Seminar notes: a minibinder against a Hydrogenobaculum methyltransferase

The target is protein-glutamate O-methyltransferase from an unclassified Hydrogenobaculum, possibly one domain of it.

Target sequence: MIGIGSGFPILSKSDKPTSQRSIQTQQEINQLKSIDQDVRAHEMAHKIAGGDLTGPVNYKYVVGPNGKKYAVGGDVSIDVSSGPTPQATIKKMERVIKAALAPVDPSAQDRAVAAQAQQQLNQAQMELSQEGSNVSIYA

The binder is an 87-residue minibinder, and this starting design is our first template: SYSLEEVRRLLERFFQRFLEKKVRKNPNLSEEEKKKYAAFYEEAKEEALEQYEKGEGAEAIDAVAEMEEELEEEEKSGRGGAWKKNQ

Folding the sequences together gives this model.
């Protein structure tokens, strides 16, 4: 005998949670996923643009209601030390500025790094000019 | 390890996703700023390819590849149903 219902699609079904807490939990997870994607992409933009001038990415995590970690902040260290010559410092600081401003929404720290690099670039340009004068005096 | 063409495609996908989500849809950026970022990312892509060709930057490329794979798999086929991800 076959029941017309075969309507016993049994299944391991999920009982439909009617709790608003379940809906809020899923909304929080979706928000954390979106933040995590944005944070990781932001730091990867620094990393890719800075190349060997960047150190490892450091992420700040929170644990979501599903027990998984989500990045909600991060940073990438960028080598802002001067080069061995004024010419090398100029080339390096141009790269530092590009790397620091690579994300579309640079943080205040990112902008500060770029400003510092610009100042170092300017100082190296002045030193290059003065080295020509100082060399003449020394001789 | 990836061929240079695979790296180029990975970087193109990464920067196009980033450009779309963080630049083109960003109401706080002027059209001039959007153009500057697009040109900036094109240059960054070419520099990263150059570094990879010299044997540098592989860790960053691997990280990008993992992130792009996650984004492509993330719930796309589950959008219309209760597909469960196997982690």
């Amino acid at each position: 005998m076959i029941g017309i219902g075969s309507g016993f699609p049994i299944l391991s079904k999920s009982d439909k949670p009617t709790s608003q807490r379940s809906i809020q939990t899923q909304q929080e997870i979706n928000q954390l996923k979106s933040i995590d994607q944005d944070v990781r992409a932001h730091e990867m933009a620094h990393k890719i643009a800075g190349g060997d001038l960047t150190g490892p990415v450091n992420y700040k995590y929170v644990v979501g209601p599903n027990g998984k970690k989500y990045a909600v902040g991060g940073d990438v260290s960028i080598d802002v030390s001067s080069g061995p010559t004024p010419q090398a410092t100029i080339k390096k600081m141009e790269r530092v500025i590009k790397a620091a401003l690579a994300p579309v929404d640079p943080s205040a720290q990112d902008r500060a790094v770029a400003a510092q690099a610009q100042q170092q670039l300017n100082q190296a340009q002045m030193e290059l000019s003065q080295e020509g004068s100082n060399v003449s005096i020394y001789a | 390890s990836y061929s240079l063409e695979e790296v180029r495609r990975l970087l193109e996908r990464f920067f196009q996703r980033f450009l779309e989500k963080k630049v083109r849809k960003n109401p706080n950026l002027s059209e001039e700023e959007k153009k500057k970022y697009a040109a900036f990312y094109e240059e960054a892509k070419e520099e990263a390819l150059e570094q990879y060709e010299k044997g540098e930057g592989a860790e960053a490329i691997d990280a990008v590849a993992e992130m792009e794979e996650e984004l492509e798999e993330e719930e796309k086929s589950g959008r219309g149903g209760a597909w469960k991800k196997n982690q």

Every structure and every binding result in this talk is computed by a model; none has been measured.

The first mutant carries two swaps, Q51M and Q87N. Gln51, on the binder's helix 2, lightly touches the target's Gly51, Asp52 and Arg95. Gln87, in the end loop, has no steady contact. By the score, the mutant is level with the template, which stays as it is. Met51 now rests against Asp52, while Asn87 still touches nothing. Perhaps a flexible, nonpolar side chain gains little beside a charged one.

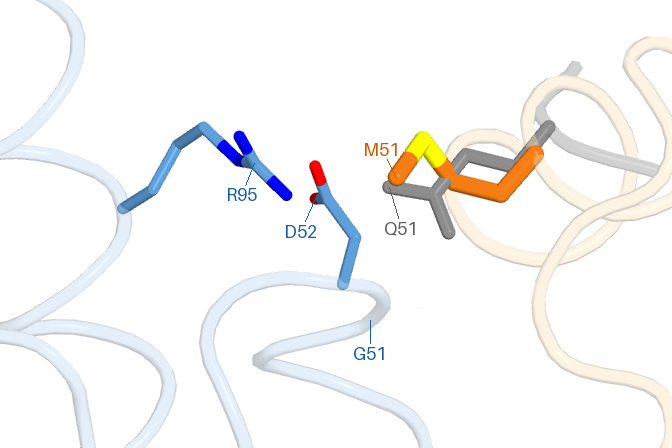
Q51M in close-up, with the old side chain gray, the new one orange and the target's Gly51, Asp52 and Arg95 blue. Dashes in these pictures mark polar contacts in a single prediction; the text counts only contacts that most of the models share.

Next come F18I, E32A and Q51F together. Phe18, on helix 1, packs against the target's Ala41, His42, Ala45, Pro103 and Val104. Glu32, on helix 2, touches nothing, and Gln51 makes the light contacts we have just seen. The triple mutant is far more likely to bind, by the model, and all three swaps enter the template. Ile18 keeps only light contact with Ala41, Ala45 and Val104, and Ala32 has none. Phe51 packs on Gly51 and Arg95, and the binder's Glu56 now meets Asp52. A broad aromatic ring at 51 may help, but the trial cannot divide the credit.

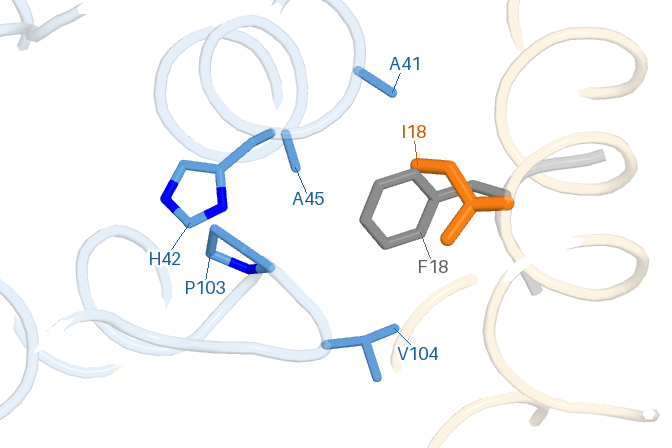
F18I in close-up, with the target's Ala41, His42, Ala45, Pro103 and Val104.

The third mutant has a single swap, E70S. Glu70 sits on helix 3 and forms a salt bridge with the target's Arg40. By the score, this mutant is inferior, so the template keeps Glu70. Ser70 only grazes Arg40, and nearby Val64 loses its packing on Met44. The likely reason is charge: serine is neutral and cannot pair with arginine.

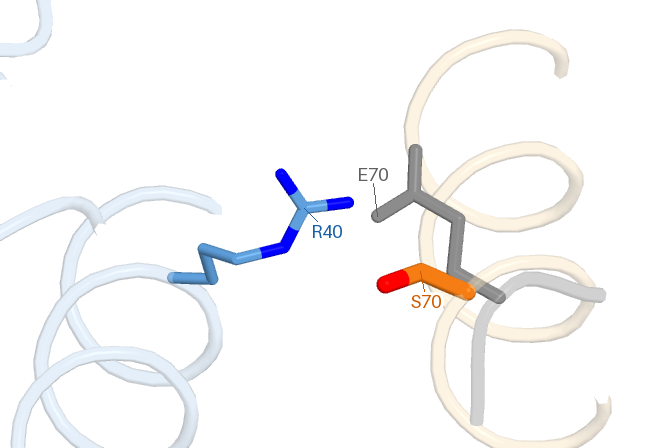
E70S in close-up, with the target's Arg40.

Now Y37F, F51Y and A60R. Tyr37, on helix 2, packs on the target's Val104 and hydrogen-bonds to its backbone. Phe51 packs on Gly51 and Arg95, and Ala60, on helix 3, packs on Lys47. The model finds this mutant less likely to bind, and the template is unchanged. Phe37 keeps the packing but, lacking a hydroxyl, loses the hydrogen bond. Tyr51 has only a light touch on Arg95, and Glu56 lets go of Asp52. Arg60 reaches Lys47, Ile48 and Gly51 and hydrogen-bonds to the backbone of Ile48. Those added contacts do not rescue the set, perhaps because Arg60 brings positive charge to Lys47.

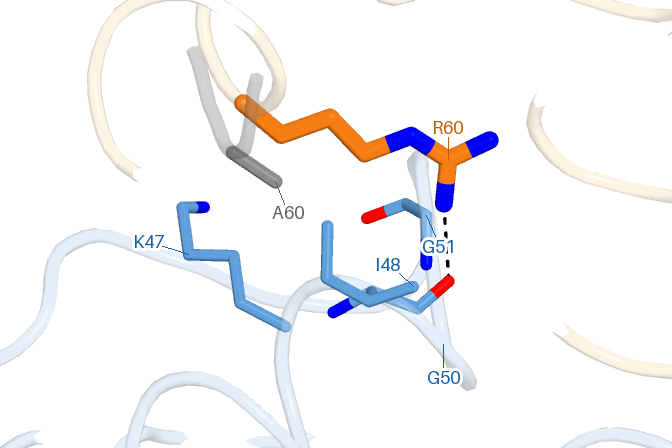
A60R in close-up, with the target's Lys47, Ile48, Gly50 and Gly51.

The fifth mutant combines F40Y, F51L and A82S. Phe40, on helix 2, packs on the target's Lys98 and Ala102; Phe51 covers Gly51 and Arg95; Ala82, on helix 4, is free of the target. Inferior by the score, the mutant is set aside. Yet Tyr40 gains a hydrogen bond to the backbone of Lys98 and packs on Lys98, Leu101 and Ala102, and the binder's Glu74 picks up a hydrogen bond to Gln37. Leu51 touches Gly51 and Arg95 only lightly, and Ser82 touches nothing. The smaller, non-aromatic side chain at 51 may be the weak point, though the swaps are not separated.

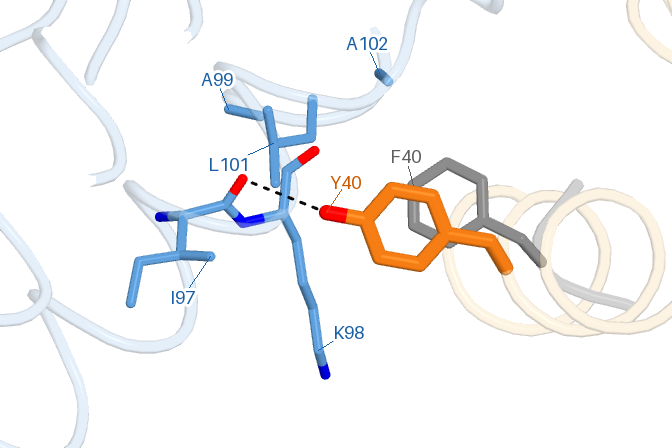
F40Y in close-up, with the target's Ile97, Lys98, Ala99, Leu101 and Ala102.

E74R comes alone. Glu74, on helix 3, holds a salt bridge with the target's Lys68. The mutant is far less likely to bind, by the model, and Glu74 stays in the template. Arg74 forms a new salt bridge with Asp36, but it also lies against Lys33 and gives up the pairing with Lys68. Reversing the charge near two lysines probably costs more than the new pair returns.

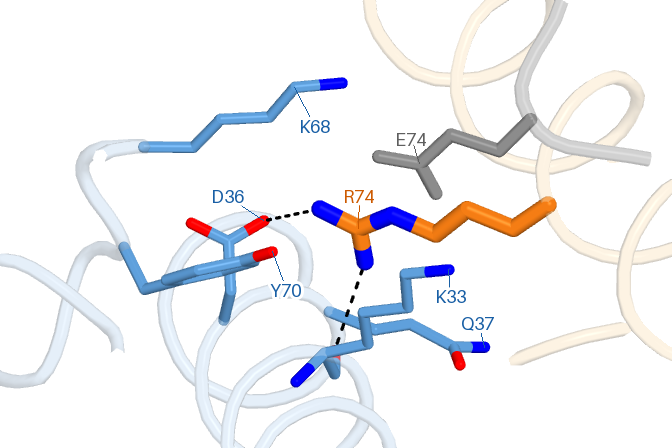
E74R in close-up, with the target's Lys33, Asp36, Gln37, Lys68 and Tyr70.

We return to position 60 with A60E as the only swap. Ala60 packs on the target's Lys47. This time the mutant is far superior by the score, and Glu60 joins the template. It packs on Met44 and Lys47 and forms a salt bridge with Lys47. The binder also shifts: Ile18 and Lys21 now pack on Val104, and Lys22 trades its salt bridge with Asp38 for a hydrogen bond to Val104's backbone. Phe14 loses Ala41, and Tyr37 loses Val104. A negative charge facing a lysine is the plain explanation.

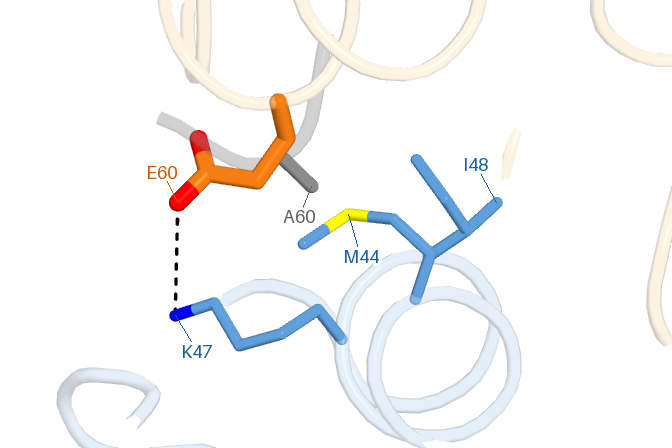
A60E in close-up, with the target's Met44, Lys47 and Ile48.

The eighth mutant has F14Y and F15Y, neighbours on helix 1. Phe14 packs on the target's Met44, Ala45 and Ile48; Phe15 packs on Ile48 and Ala49. By the model, the pair is far less likely to bind, and both phenylalanines remain. The predicted placement is too uncertain for new contacts to be read. Both swaps add a polar hydroxyl to a largely nonpolar patch, which may be what it tolerates poorly.

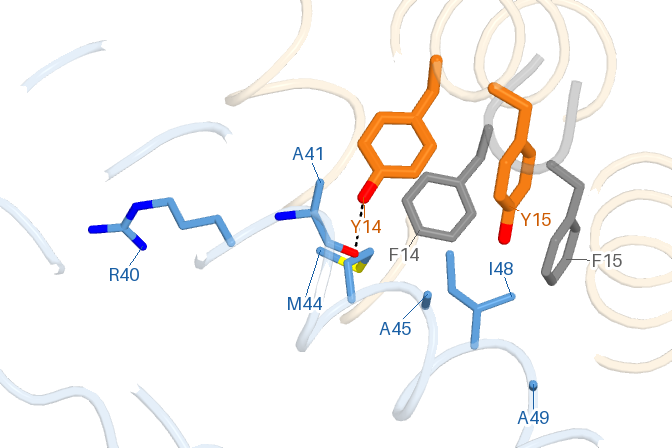
F14Y and F15Y in close-up, with the target's Arg40, Ala41, Met44, Ala45, Ile48 and Ala49.

F40S and V64R arrive together. Phe40 packs on the target's Lys98 and Leu101, while Val64, on helix 3, packs on Ile48. The double mutant is far inferior by the score; the template holds. Again the model gives no placement we can trust, so the contacts of Ser40 and Arg64 stay unknown. Putting a charged arginine where valine meets isoleucine is a plausible cause, but F40S may share the blame.

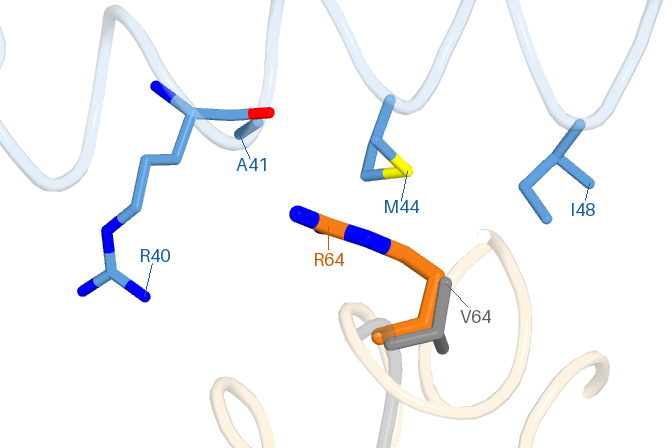
V64R in close-up, laid onto the earlier design's pose, with the target's Arg40, Ala41, Met44 and Ile48.

Another triple mutant has I18S, A32E and E60A. Ile18 packs on the target's Val104, Ala32 touches nothing, and Glu60 packs on Met44 and Lys47 with its salt bridge to Lys47. The outcome is far less likely binding, by the model, and none of the three is kept. No dependable pose emerges. Losing the charge opposite Lys47 fits the drop, as does trading a nonpolar side chain for serine at 18; the trial cannot say which matters more.

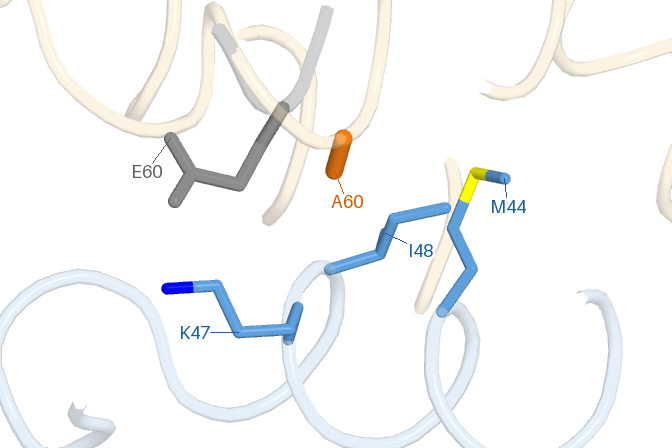
E60A in close-up, with the target's Met44, Lys47 and Ile48.

F14L is tested by itself. Phe14 packs on the target's Met44, Ala45 and Ile48. Far inferior by the score, this mutant leaves the template untouched. Leu14 packs on Ala41 alone, although Val64 gains Met44. Leucine is smaller and lacks the aromatic ring, so it probably fills this patch less well.

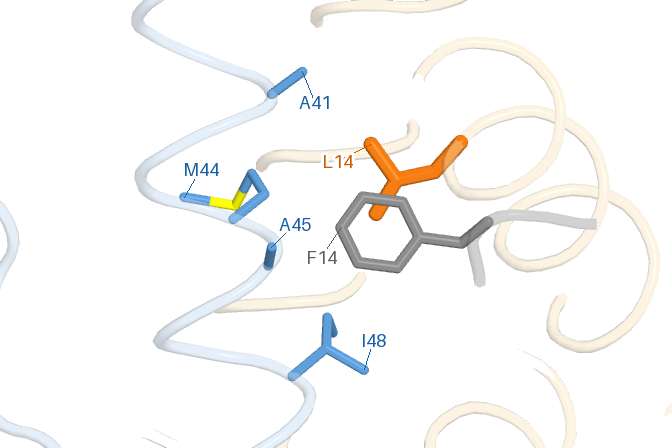
F14L in close-up, with the target's Ala41, Met44, Ala45 and Ile48.

Three swaps follow: F14S, E60D and E70S. Phe14 has the packing just described, Glu60 pairs with the target's Lys47 and also packs on Met44, and Glu70 bridges to Arg40. The mutant is far less likely to bind, by the model, and the template stands. Its pose is unreliable, so no replacement contacts can be named. Serine at 14 is small and polar, a likely loss on a greasy surface, but the other two swaps may add to it.

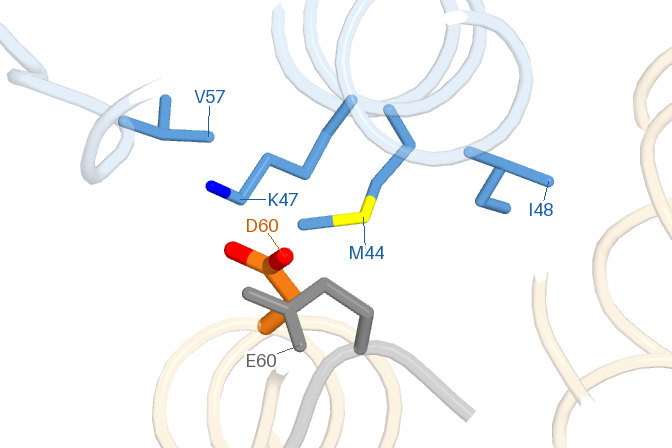
E60D in close-up, with the target's Met44, Lys47, Ile48 and Val57.

The next mutant is wholly aliphatic: I18V, E60I and V64I. Ile18 packs on the target's Val104, Glu60 on Met44 and Lys47 with its salt bridge, and Val64 on Ile48. By the score it is far inferior, and nothing carries over. The pose shifts. Val18 just brushes Ala41, Ile60 packs on Met44, Lys47 and Ile48, and Ile64 moves to Met44. Phe14 exchanges Ala45 for Ala41; Lys21 and Lys22 lose Val104, while Tyr37 gains it and Leu71 gains Gln37. Ile60 has ample packing but no charge for Lys47, which may be the chief loss.

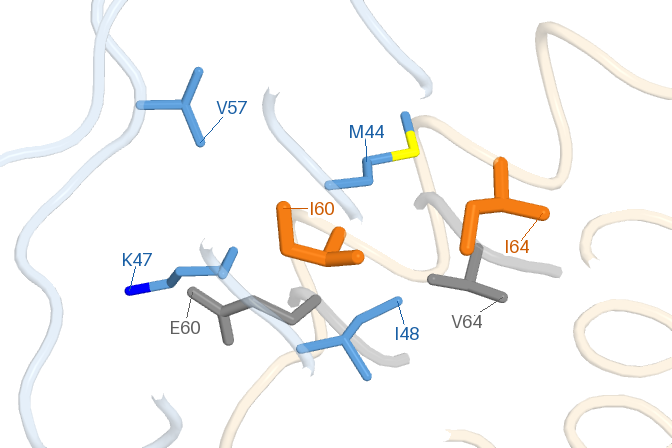
E60I and V64I in close-up, with the target's Met44, Lys47, Ile48 and Val57.

Now Y41W, F51I and M67R. Tyr41, on helix 2, packs on the target's Ala102 and hydrogen-bonds to its backbone. Phe51 packs on Gly51 and Asp52, and Met67, on helix 3, on Arg40, Ala41 and Met44. The model rates the mutant far less likely to bind, so all three old residues stay. The binder takes a different pose: Trp41 packs on Ala45, and Ile51 has no steady contact. Arg67 pairs with Asp36, hydrogen-bonds to the backbone of Lys69 and packs on Tyr70, but sits close to Arg40. That clash of like charges may contribute.

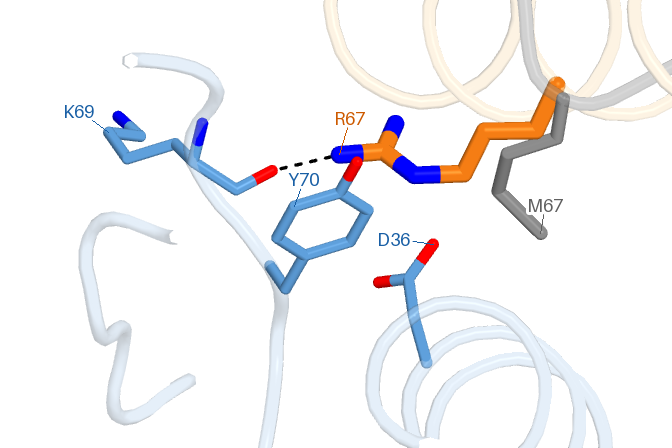
M67R in close-up, with the old binder laid onto the new pose and the target's Asp36, Lys69 and Tyr70.

F14W, K21Y and E60D are next. Phe14 packs on the target's Met44, Ala45 and Ile48. Lys21, on helix 1, pairs with Asp38 and packs on Val104; Glu60 holds Lys47 and packs on Met44. The mutant is far inferior by the score, and the template does not move. Trp14 covers Ala41 as well as the original three residues, and Asp60 keeps the salt bridge without the packing. Tyr21 touches nothing steadily, Ile18 loses Val104, and the binder's Tyr52 gains Gly51. One likely cost is that neutral Tyr21 cannot pair with Asp38.

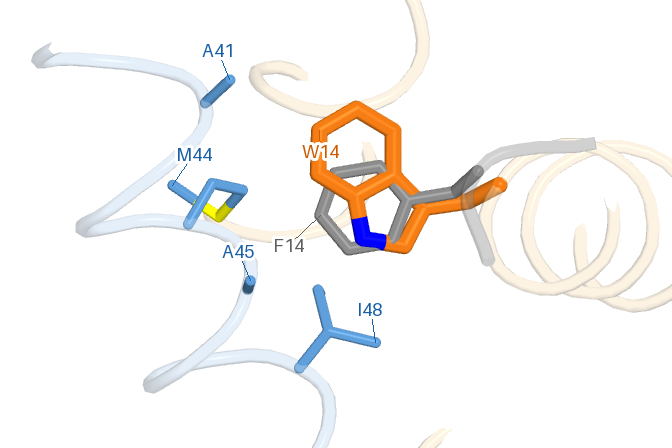
F14W in close-up, with the target's Ala41, Met44, Ala45 and Ile48.

Tryptophan returns in F14W, F51L and V64L. Phe14 packs on the target's Met44, Ala45 and Ile48, Phe51 on Gly51 and Asp52, and Val64 on Ile48. This mutant, too, is far less likely to bind, by the model, and is dropped. Without a trustworthy pose, the contacts cannot explain why. Tryptophan may be too large for the space at 14, but the three effects are tangled.

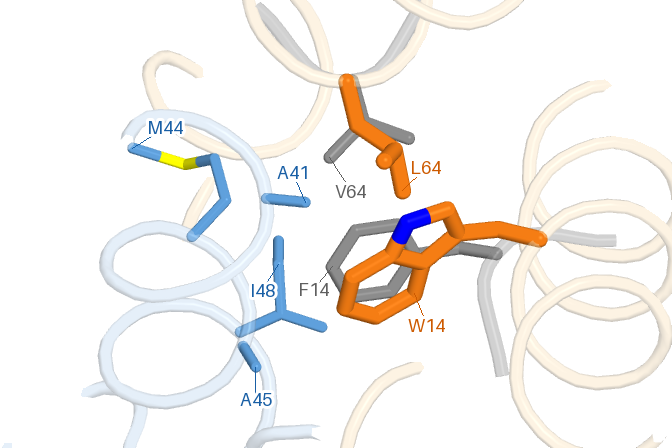
F14W and V64L in close-up, laid onto the earlier design's pose, with the target's Ala41, Met44, Ala45 and Ile48.

Next, F40D and M67I. Phe40 packs on the target's Lys98 and Leu101; Met67 packs on Arg40, Ala41 and Met44. By the score the double mutant is superior, by a plain margin, and both swaps enter the template. Asp40 still packs on Lys98, and Ile67 keeps all three of its contacts. Phe14 regains Ala41 but loses Ile48, Ala44 gains Ala49, and Lys22 moves its hydrogen bond from Val104's backbone to Leu101's. Glu43 no longer packs on Lys98. A negative charge near Lys98 may help, though M67I could deserve the credit.

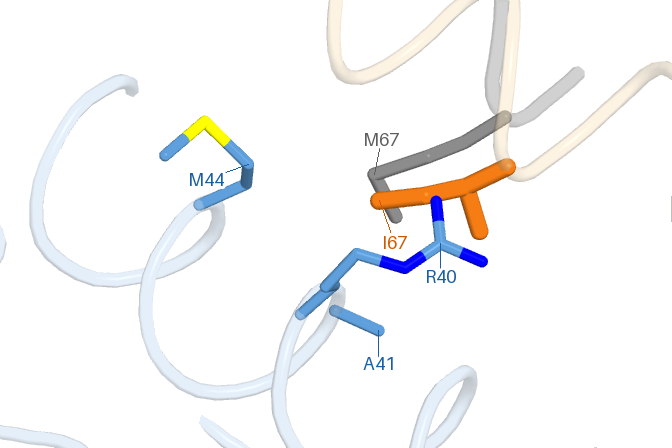
M67I in close-up, with the target's Arg40, Ala41 and Met44.

That is the last mutant, and its design is the best overall, far superior to the start by the score. It carries F18I, E32A, F40D, Q51F, A60E and M67I: SYSLEEVRRLLERFFQRILEKKVRKNPNLSEAEKKKYAADYEEAKEEALEFYEKGEGAEEIDAVAEIEEELEEEEKSGRGGAWKKNQ

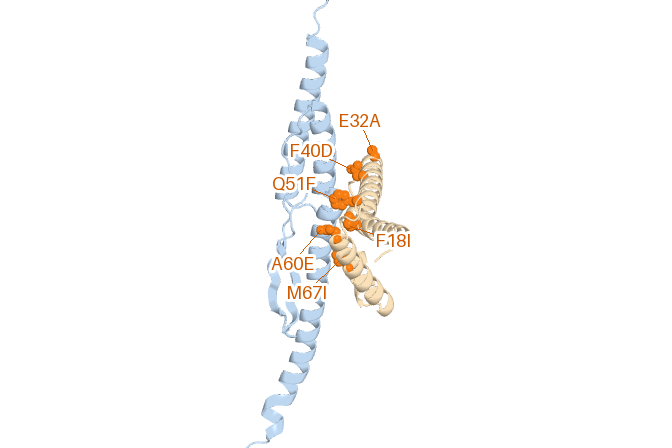
The whole final complex, target pale blue and binder pale orange, with the side chains that differ from the start as orange spheres.

So what does this target want from a binder? The predictions favor a nonpolar core against Ala41, Met44, Ala45 and Ile48, with Phe14 at its center. Leucine alone is far inferior there, and every mutant with tyrosine, serine or tryptophan at 14 also fares far worse, though always alongside other swaps. Phe15 and Val64 support this core, and Ile67 suits its edge by Arg40.

Around the core, they favor matched charge. Glu60 facing Lys47 is the clearest single gain, and aspartate, alanine or isoleucine there appears only in mutants that lose. Keep Glu70 for Arg40 and the negative charge at 74, since E70S and E74R each do worse alone. Lys21 suits Asp38, and Glu43 and Glu47 pair with Lys98, where Asp40 also seems welcome.

At the rim, Phe51 looks better than tyrosine, leucine or isoleucine, and Ile18 better than serine or valine, but only from combined swaps. Avoid new positive charge near Lys33, Arg40 or Lys47, and avoid trimming or adding polarity to the side chain at 14.